Biochemist: Which surface of the target, a ModE family transcriptional regulator, does this nanobody cover? Numbering is sequential along each chain, with no antibody scheme.

Target: MPTQPLVRILFPAPLNLGPGKIRLMEAIHGTGSLSGAARQLHISYRRAWDMLDSLNRNCPLPLVETAAGGVRGGGARLTAEGAKLLVRYRKLEASVMALVTADATDLVKMFET

Starting nanobody: EVQLVESGGRLVRTGGSLRLSCAASGFKPDIYGLGWFRQAPGKEREVVAAINWDSGLIWHADFVKGRFTISRDNAKNTVYLQMNSLKPEDTAVYYCAARDKGFGGRHRQYWGQGTQVTVSS

The two are predicted to dock like this:
Amino acid sequence: MPTQPLVRILFPAPLNLGPGKIRLMEAIHGTGSLSGAARQLHISYRRAWDMLDSLNRNCPLPLVETAAGGVRGGGARLTAEGAKLLVRYRKLEASVMALVTADATDLVKMFET
Amino acid sequence: EVQLVESGGRLVRTGGSLRLSCAASGFKPDIYGLGWFRQAPGKEREVVAAINWDSGLIWHADFVKGRFTISRDNAKNTVYLQMNSLKPEDTAVYYCAARDKGFGGRHRQYWGQGTQVTVSS
Repeated sequence: MPTQPLVRILFPAPLNLGPGKIRLMEAIHGTGSLSGAARQLHISYRRAWDMLDSLNRNCPLPLVETAAGGVRGGGARLTAEGAKLLVRYRKLEASVMALVTADATDLVKMFET
Repeated sequence: EVQLVESGGRLVRTGGSLRLSCAASGFKPDIYGLGWFRQAPGKEREVVAAINWDSGLIWHADFVKGRFTISRDNAKNTVYLQMNSLKPEDTAVYYCAARDKGFGGRHRQYWGQGTQVTVSS
């Protein structure tokens, strides 16, 4: 099987946004909770919480909401702003990946047998 | 306690400009975000623009991109919203809001009383 490139898009400080936090946002959207997201991503709850806290504090407004009070077990969901960011990040990622796929053939072929 | 006082809302014509001010007092070290929200009659309150107090990172809604500019004056604890190219759809009560780091993942949100912006055709 030929080697294929992997693209990672990182936004440095002050945003500090990259593939890990994006996967956390997707997992929260899919599971409806931080604990569910942590299990899906195979990370500790504490690490998931630290990532969520960083994600929210680095932006001027929250990207993820957690449920307060109500029924025990509180949920988590993307804010409207978080959902827009996720869509736009994935669009950017897809555009970059399309470019890499189109233009990297010569490099990849160096490793074919 | 954090107190927020908006000013500058008034009647303007379509295409006009307006600057809103939000004077904040009682700031705590744990305030990390200030911003502007708006609510038109019969609609939900929505974010217009926000700024991270420490880093200066700005978020703005798509509908105001290119027309509205949020800024801050840290010496005066004041946040501004410069609104240009106003449209009738911008008619709303504009609220200043501040957000602190909460406890247990809960953030406290502080609101001003609001200032009315009316854009006539």

Structural biologist: It covers the target's Pro60, Leu61 and Pro62 loop, neighboring helices bearing Arg57, Glu81 and Arg88, and a second loop with Pro14 and Leu15. The binder's CDR2 lies across both loops, while CDR1 meets the target's Arg57. Structures and binding changes alike are computed, not measured in the lab.

Biochemist: With that design as the baseline, how does Ile58Tyr + Arg106Ile fare?

Structural biologist: Computed binding goes down sharply. The binder's Ile58, in CDR2, only grazes target Pro60, and Arg106, in CDR3, rests on target Ala68. The candidate cannot be placed reliably on the target, and those modest contacts don't explain the loss.

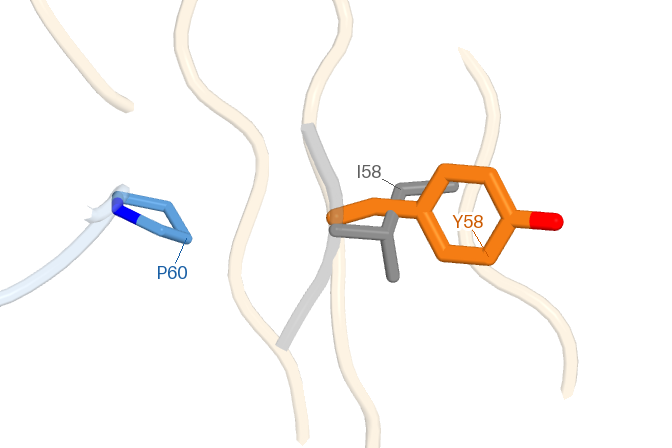
Ile58Tyr is overlaid on the baseline pose near target Pro60, with the old side chain gray, the new one orange and the target blue. In every panel, a dashed line is a polar contact in that particular model; the text goes by what most predictions agree on, which may be fewer bonds.

Biochemist: What about Asn52Leu + Ile58Tyr?

Structural biologist: Predicted affinity is much lower. In CDR2, Asn52 hydrogen-bonds to the backbone of target Arg57 and sits against target Pro60. A leucine side chain cannot make that bond, but with two swaps and no dependable pose, I can't blame it alone.

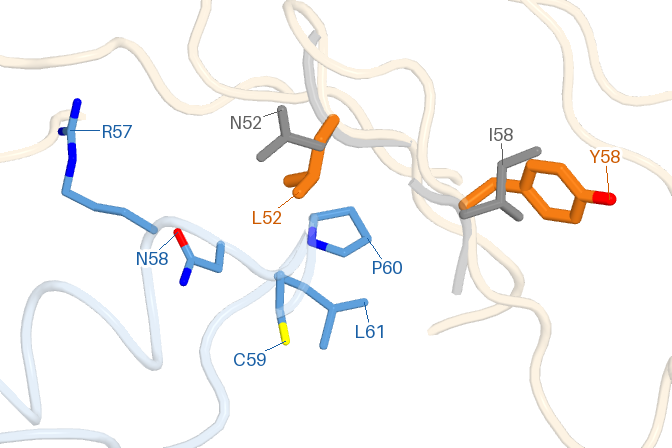
Asn52Leu + Ile58Tyr is overlaid on the baseline pose beside target Arg57 through Leu61.

Biochemist: And Ile51Asp + Ile58Met, both in CDR2?

Structural biologist: That pair is computed to be strongly unfavorable. Both isoleucines just brush target Pro60, and where their replacements sit is uncertain. Position 51 usually faces into a nanobody's fold, so a charge there might unsettle the loop.

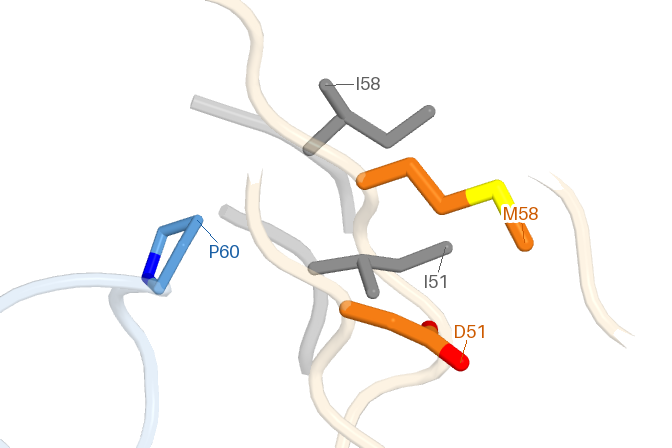
Ile51Asp + Ile58Met is shown with target Pro60.

Biochemist: What does Ala50Met + Trp59Ser do?

Structural biologist: Computed binding goes far down. Both original CDR2 residues lie against target Pro60 and Leu61, and the tryptophan also reaches target Glu81. No convincing pose emerges. Methionine may crowd the loop while serine gives up a broad packing surface, though their effects can't be separated.

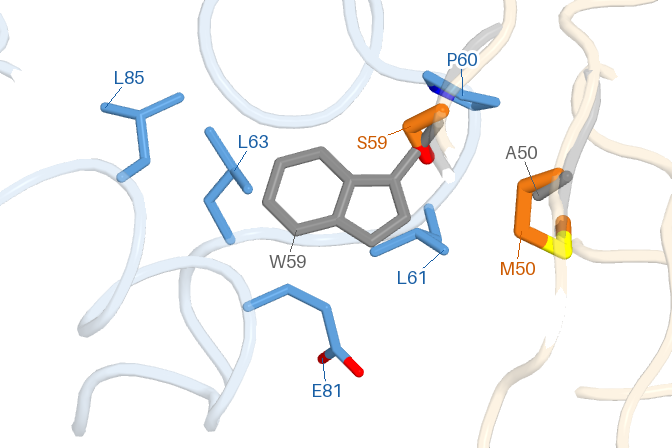
Ala50Met + Trp59Ser is overlaid on the baseline pose near target Pro60, Leu61 and Glu81.

Biochemist: How about Arg106Thr by itself?

Structural biologist: Predicted affinity is about unchanged, so the baseline stays. Arginine leans on target Ala68, whereas threonine only skims target Thr66 and Ala68. The binder's Trp59 also slips off target Pro60. Apparently neither length nor positive charge is essential at position 106.

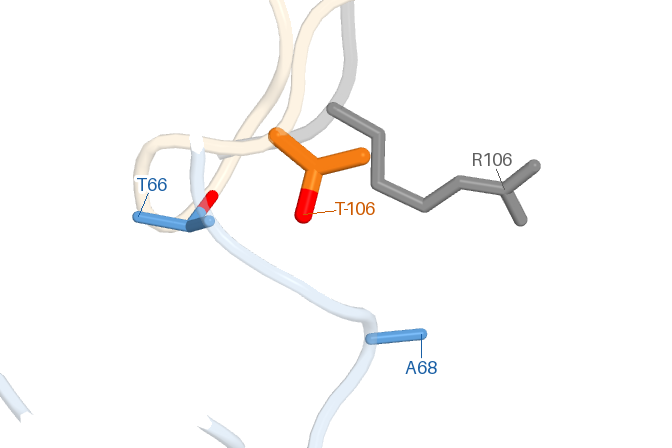
Arg106Thr is shown with target Thr66 and Ala68.

Biochemist: What happens with Gly33Leu + Ile58Leu?

Structural biologist: It is computed to be highly unfavorable. The binder's Gly33, in CDR1, and Ile58 make only glancing contact with target Pro60, and the candidate has no trustworthy placement. Leucine may need more room than glycine leaves, but the other swap could also contribute.

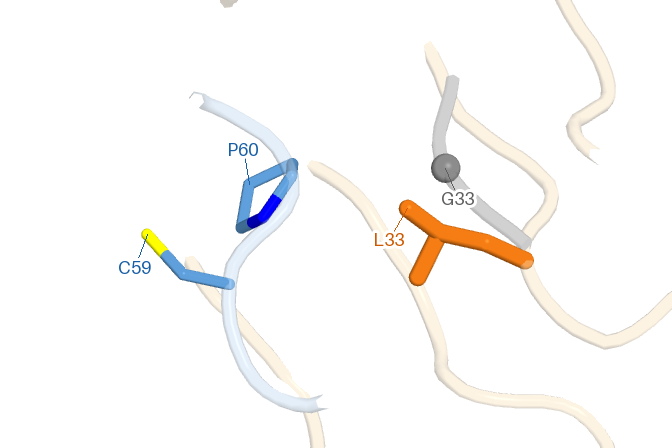
Gly33Leu is shown beside target Cys59 and Pro60.

Biochemist: And Ala50Trp alone?

Structural biologist: Predicted affinity is lower. The alanine's methyl group fits against target Pro60 and Leu61. With tryptophan the pose is uncertain, but I infer that this spot in CDR2 has too little space for an indole ring.

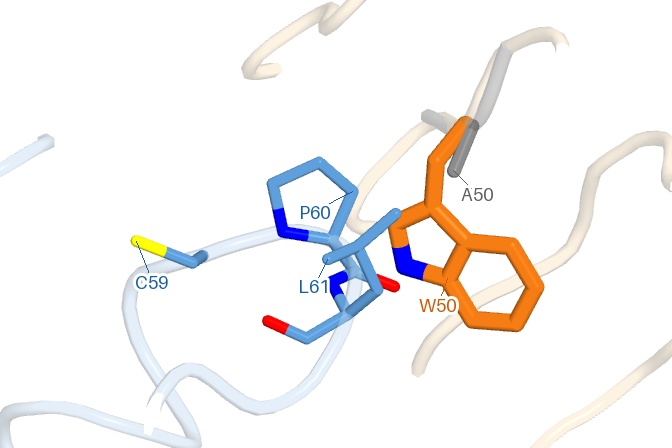
Ala50Trp is overlaid on the baseline pose beside target Cys59, Pro60 and Leu61.

Biochemist: How does Gly33Ile + Ser55Thr compare?

Structural biologist: Computed binding goes down steeply. In the baseline, Gly33 is at the edge of target Pro60, and Ser55, in CDR2, contacts target Pro14. Both swaps add branching near the backbone, so either might crowd a proline, though there is no reliable pose to confirm it.

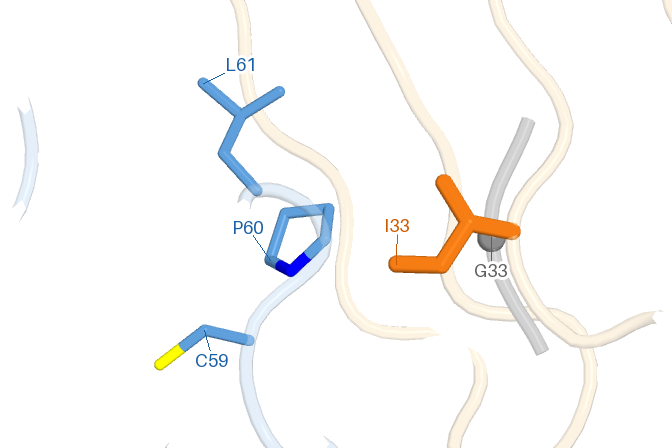
Gly33Ile is shown with target Cys59, Pro60 and Leu61.

Biochemist: What about Ser55Arg?

Structural biologist: Predicted affinity is far lower. Serine sits against target Pro14, while the arginine candidate finds no well-defined position. A long, charged side chain probably suits that nonpolar ring poorly.

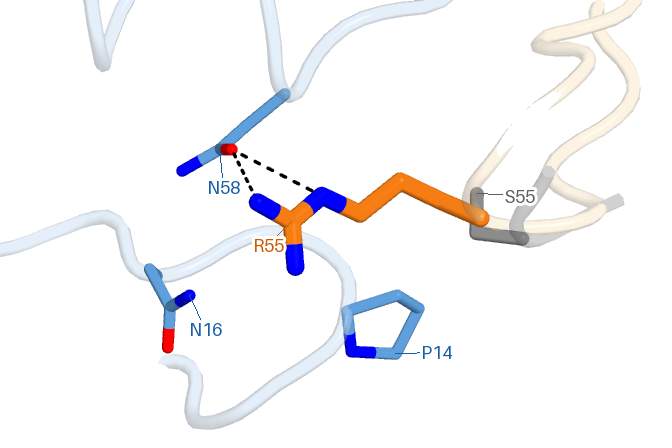
Ser55Arg is shown with target Pro14, Asn16 and Asn58.

Biochemist: What does Arg99Tyr do in CDR3?

Structural biologist: Computed binding goes up, and this becomes the baseline. Arginine contacts target Pro62, whereas tyrosine covers both Leu61 and Pro62. An aromatic ring plausibly matches that nonpolar patch better than a charged group. Elsewhere, the binder's Tyr32 picks up target Asn56 and Leu61, and its Asn52 gains a hydrogen bond to the backbone of target Cys59, although its Leu57 loses target Pro60.

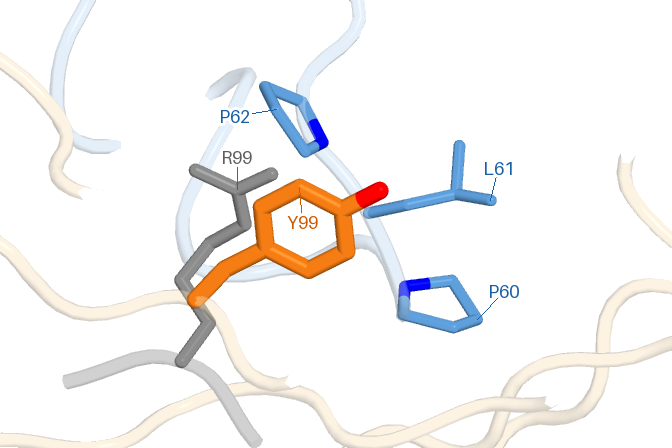
Arg99Tyr is shown against target Pro60, Leu61 and Pro62.

Biochemist: With Tyr99 carried forward, how does Leu57Ile fare?

Structural biologist: It is computed to be roughly neutral and isn't kept. In this baseline the CDR2 leucine touches target Leu15, while isoleucine reaches Pro14 and Pro60 as well. Either hydrophobic shape seems adequate, and the wider contact brings no clear gain.

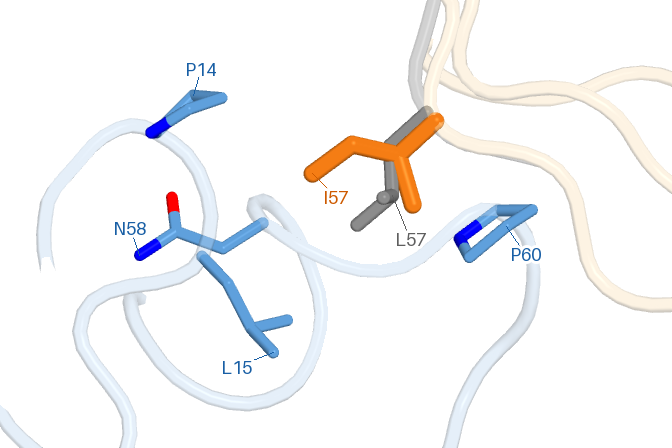
Leu57Ile is shown with target Pro14, Leu15 and Pro60.

Biochemist: And Gly105Leu, in CDR3?

Structural biologist: Computed binding holds about level, so the baseline stands. Glycine hardly reaches target Trp49 and Thr66, while leucine settles against target Leu52, Thr66 and Ala76. The contacts don't explain why that added packing yields so little.

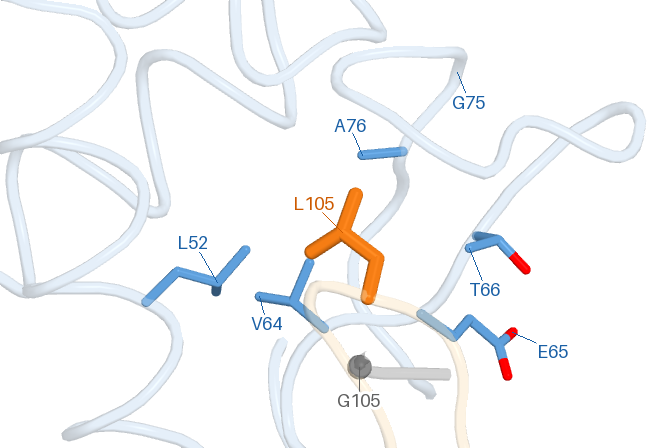
Gly105Leu is shown near target Leu52, Thr66 and Ala76, with the baseline overlaid on the candidate's pose.

Biochemist: What about Gly105Pro + Arg106Leu?

Structural biologist: Predicted affinity stays much the same, and neither swap is retained. Proline gives up glycine's faint contacts and makes no consistent ones. Position 106 trades target Ala68 for the strand of Val64, Glu65 and Thr66, and the binder's Leu57 regains target Pro60. This stretch of CDR3 appears to tolerate quite different side chains.

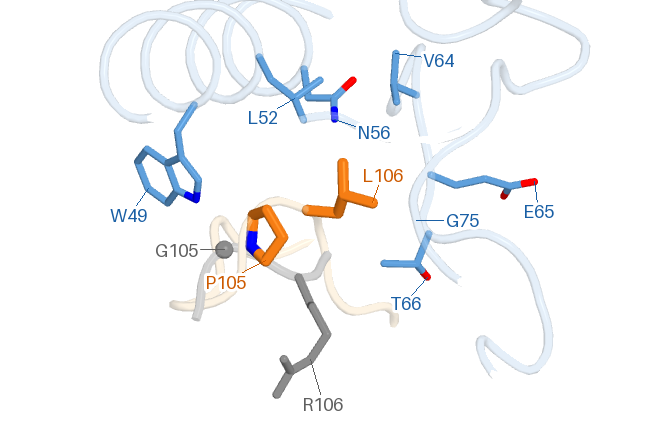
Gly105Pro + Arg106Leu is shown with target Trp49, Val64, Glu65 and Thr66.

Biochemist: Back in CDR2, what does Ala50Val do?

Structural biologist: Computed binding goes down by a wide margin, so alanine stays. Its methyl group tucks against target Pro60 and Leu61, whereas the valine candidate has no credible pose. Valine adds just two carbons, which suggests a very tight fit, in keeping with the methionine and tryptophan candidates. Size alone doesn't explain why the drop is steeper than with tryptophan, though the baselines differ.

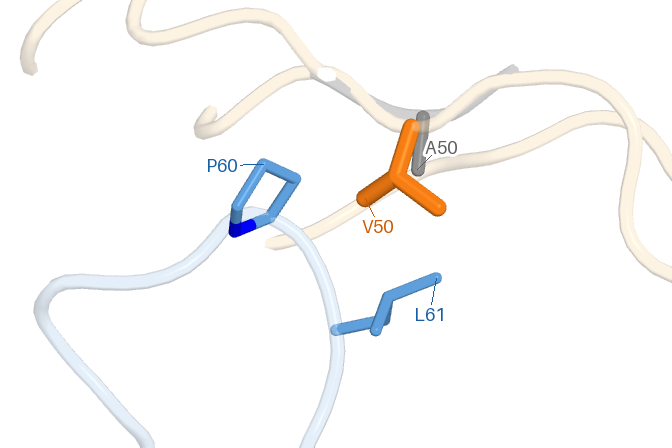
Ala50Val is overlaid on the baseline pose beside target Pro60 and Leu61.

Biochemist: How does Gly105Leu + His107Ile come out in CDR3?

Structural biologist: It is computed to be favorable, and both swaps join the baseline. Unlike glycine, Leu105 nestles against target Trp49, Leu52 and Asp53, and its backbone hydrogen-bonds to target Thr66. Isoleucine loses histidine's hydrogen bond to target Asn56 but still touches that residue and adds target Pro62. The binder's Leu57 recovers target Pro60, while its Tyr32 leaves target Leu61.

Since Gly105Leu alone is neutral, His107Ile seems to make the difference, by itself or together with the leucine. Nonpolar cover for target Pro62 may be worth more than the lost bond.

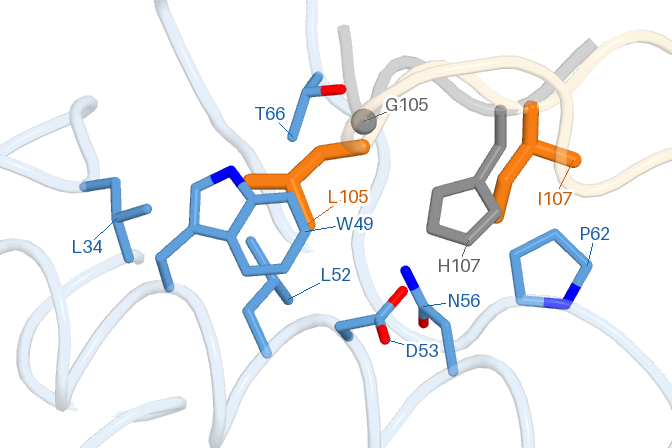
Gly105Leu + His107Ile is shown with target Trp49, Leu52, Asp53, Asn56, Pro62 and Thr66.

Biochemist: What about Tyr32Asn + Gly33Ser, in CDR1?

Structural biologist: Predicted affinity is higher, and the pair is carried forward. Tyrosine simply rests on target Arg57, while asparagine keeps that contact and hydrogen-bonds to its backbone. Where glycine only grazes target Pro60, serine sits against it and bonds to its backbone too. Small polar side chains seem well matched to this exposed main chain, which could also help explain the candidates with leucine or isoleucine at position 33. Neither swap appears alone, so I can't divide the credit.

CDR3 adjusts as well. The backbones of its Gly102 and Gly104 gain hydrogen bonds to target Arg57 and Asp53, respectively. Its Leu105 exchanges target Trp49 and Asp53 for Val64, and its Lys101 comes away from target Arg57, perhaps easing repulsion between two positive charges.

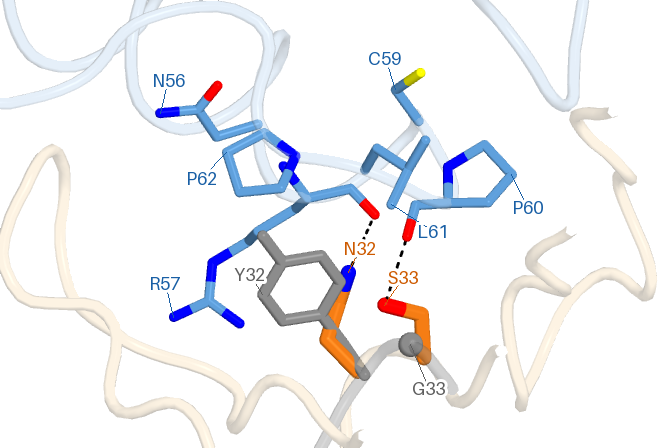
Tyr32Asn + Gly33Ser is shown with target Asn56, Arg57 and Cys59 through Pro62.

Biochemist: And how does Asn52Val + Leu57Phe fare?

Structural biologist: It is computed to be very unfavorable, and the baseline stands. Valine touches target Cys59 and Pro60 but forfeits asparagine's hydrogen bond to the backbone of target Arg57. Phenylalanine meets the same target residues as leucine: Pro14, Leu15 and Pro60. Meanwhile the binder's Ser55 loses target Pro14, and its Asp62 loses a salt bridge to target Lys84. Both candidates that replace Asn52 fall steeply, which suggests its bond matters, although each carries a second swap.

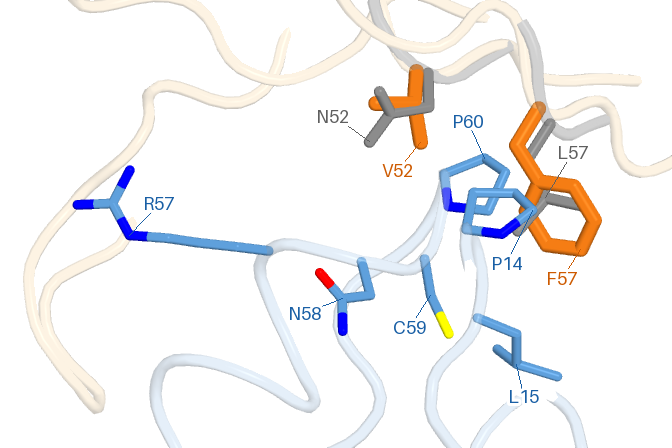
Asn52Val + Leu57Phe is shown with target Pro14, Leu15 and Arg57 through Pro60.

Biochemist: Which design comes out best overall?

Structural biologist: The one carrying Tyr32Asn + Gly33Ser + Arg99Tyr + Gly105Leu + His107Ile. Its predicted affinity is far higher than the starting nanobody's, and its interface is modelled with confidence.

Final nanobody: EVQLVESGGRLVRTGGSLRLSCAASGFKPDINSLGWFRQAPGKEREVVAAINWDSGLIWHADFVKGRFTISRDNAKNTVYLQMNSLKPEDTAVYYCAAYDKGFGLRIRQYWGQGTQVTVSS

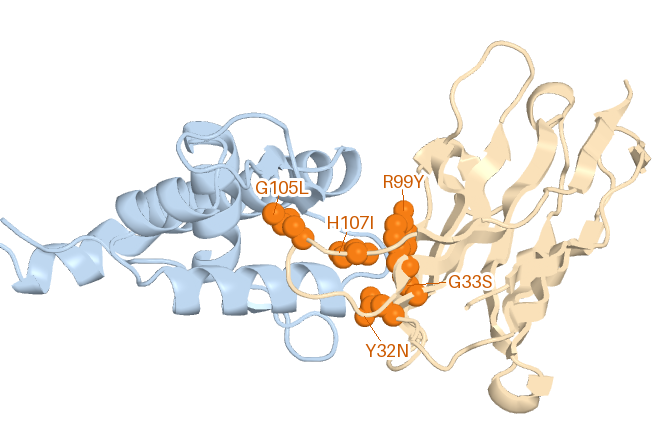
The whole final complex is shown with the target pale blue, the binder pale orange and the side chains that differ from the start as orange spheres.

Biochemist: So what does this target want from a binder?

Structural biologist: The predictions favor nonpolar cover for the target's Pro60, Leu61 and Pro62. The binder supplies it with a tiny Ala50, aromatic Trp59 and Tyr99, and aliphatic Val47 and Ile107. Leucine or isoleucine at binder position 57 extends that cover to target Pro14 and Leu15.

Around that patch, they favor small polar side chains at binder positions 32, 33 and 52 that hydrogen-bond to the backbone of target Arg57 and Pro60. The binder's acidic Asp62 pairs with target Lys84 and Arg88. In CDR3, Gly102 and Gly104 offer backbone bonds to the target's helix, Phe103 meets target Trp49, and Leu105 lies between target Leu52 and the nearby strand, while position 106 seems fairly permissive.

They disfavor enlarging the binder's Ala50 or putting arginine at position 55. On the less certain evidence of paired swaps, they also argue against bulk at position 33, a charge at 51, a nonpolar residue at 52, and replacing Ile58 or Trp59.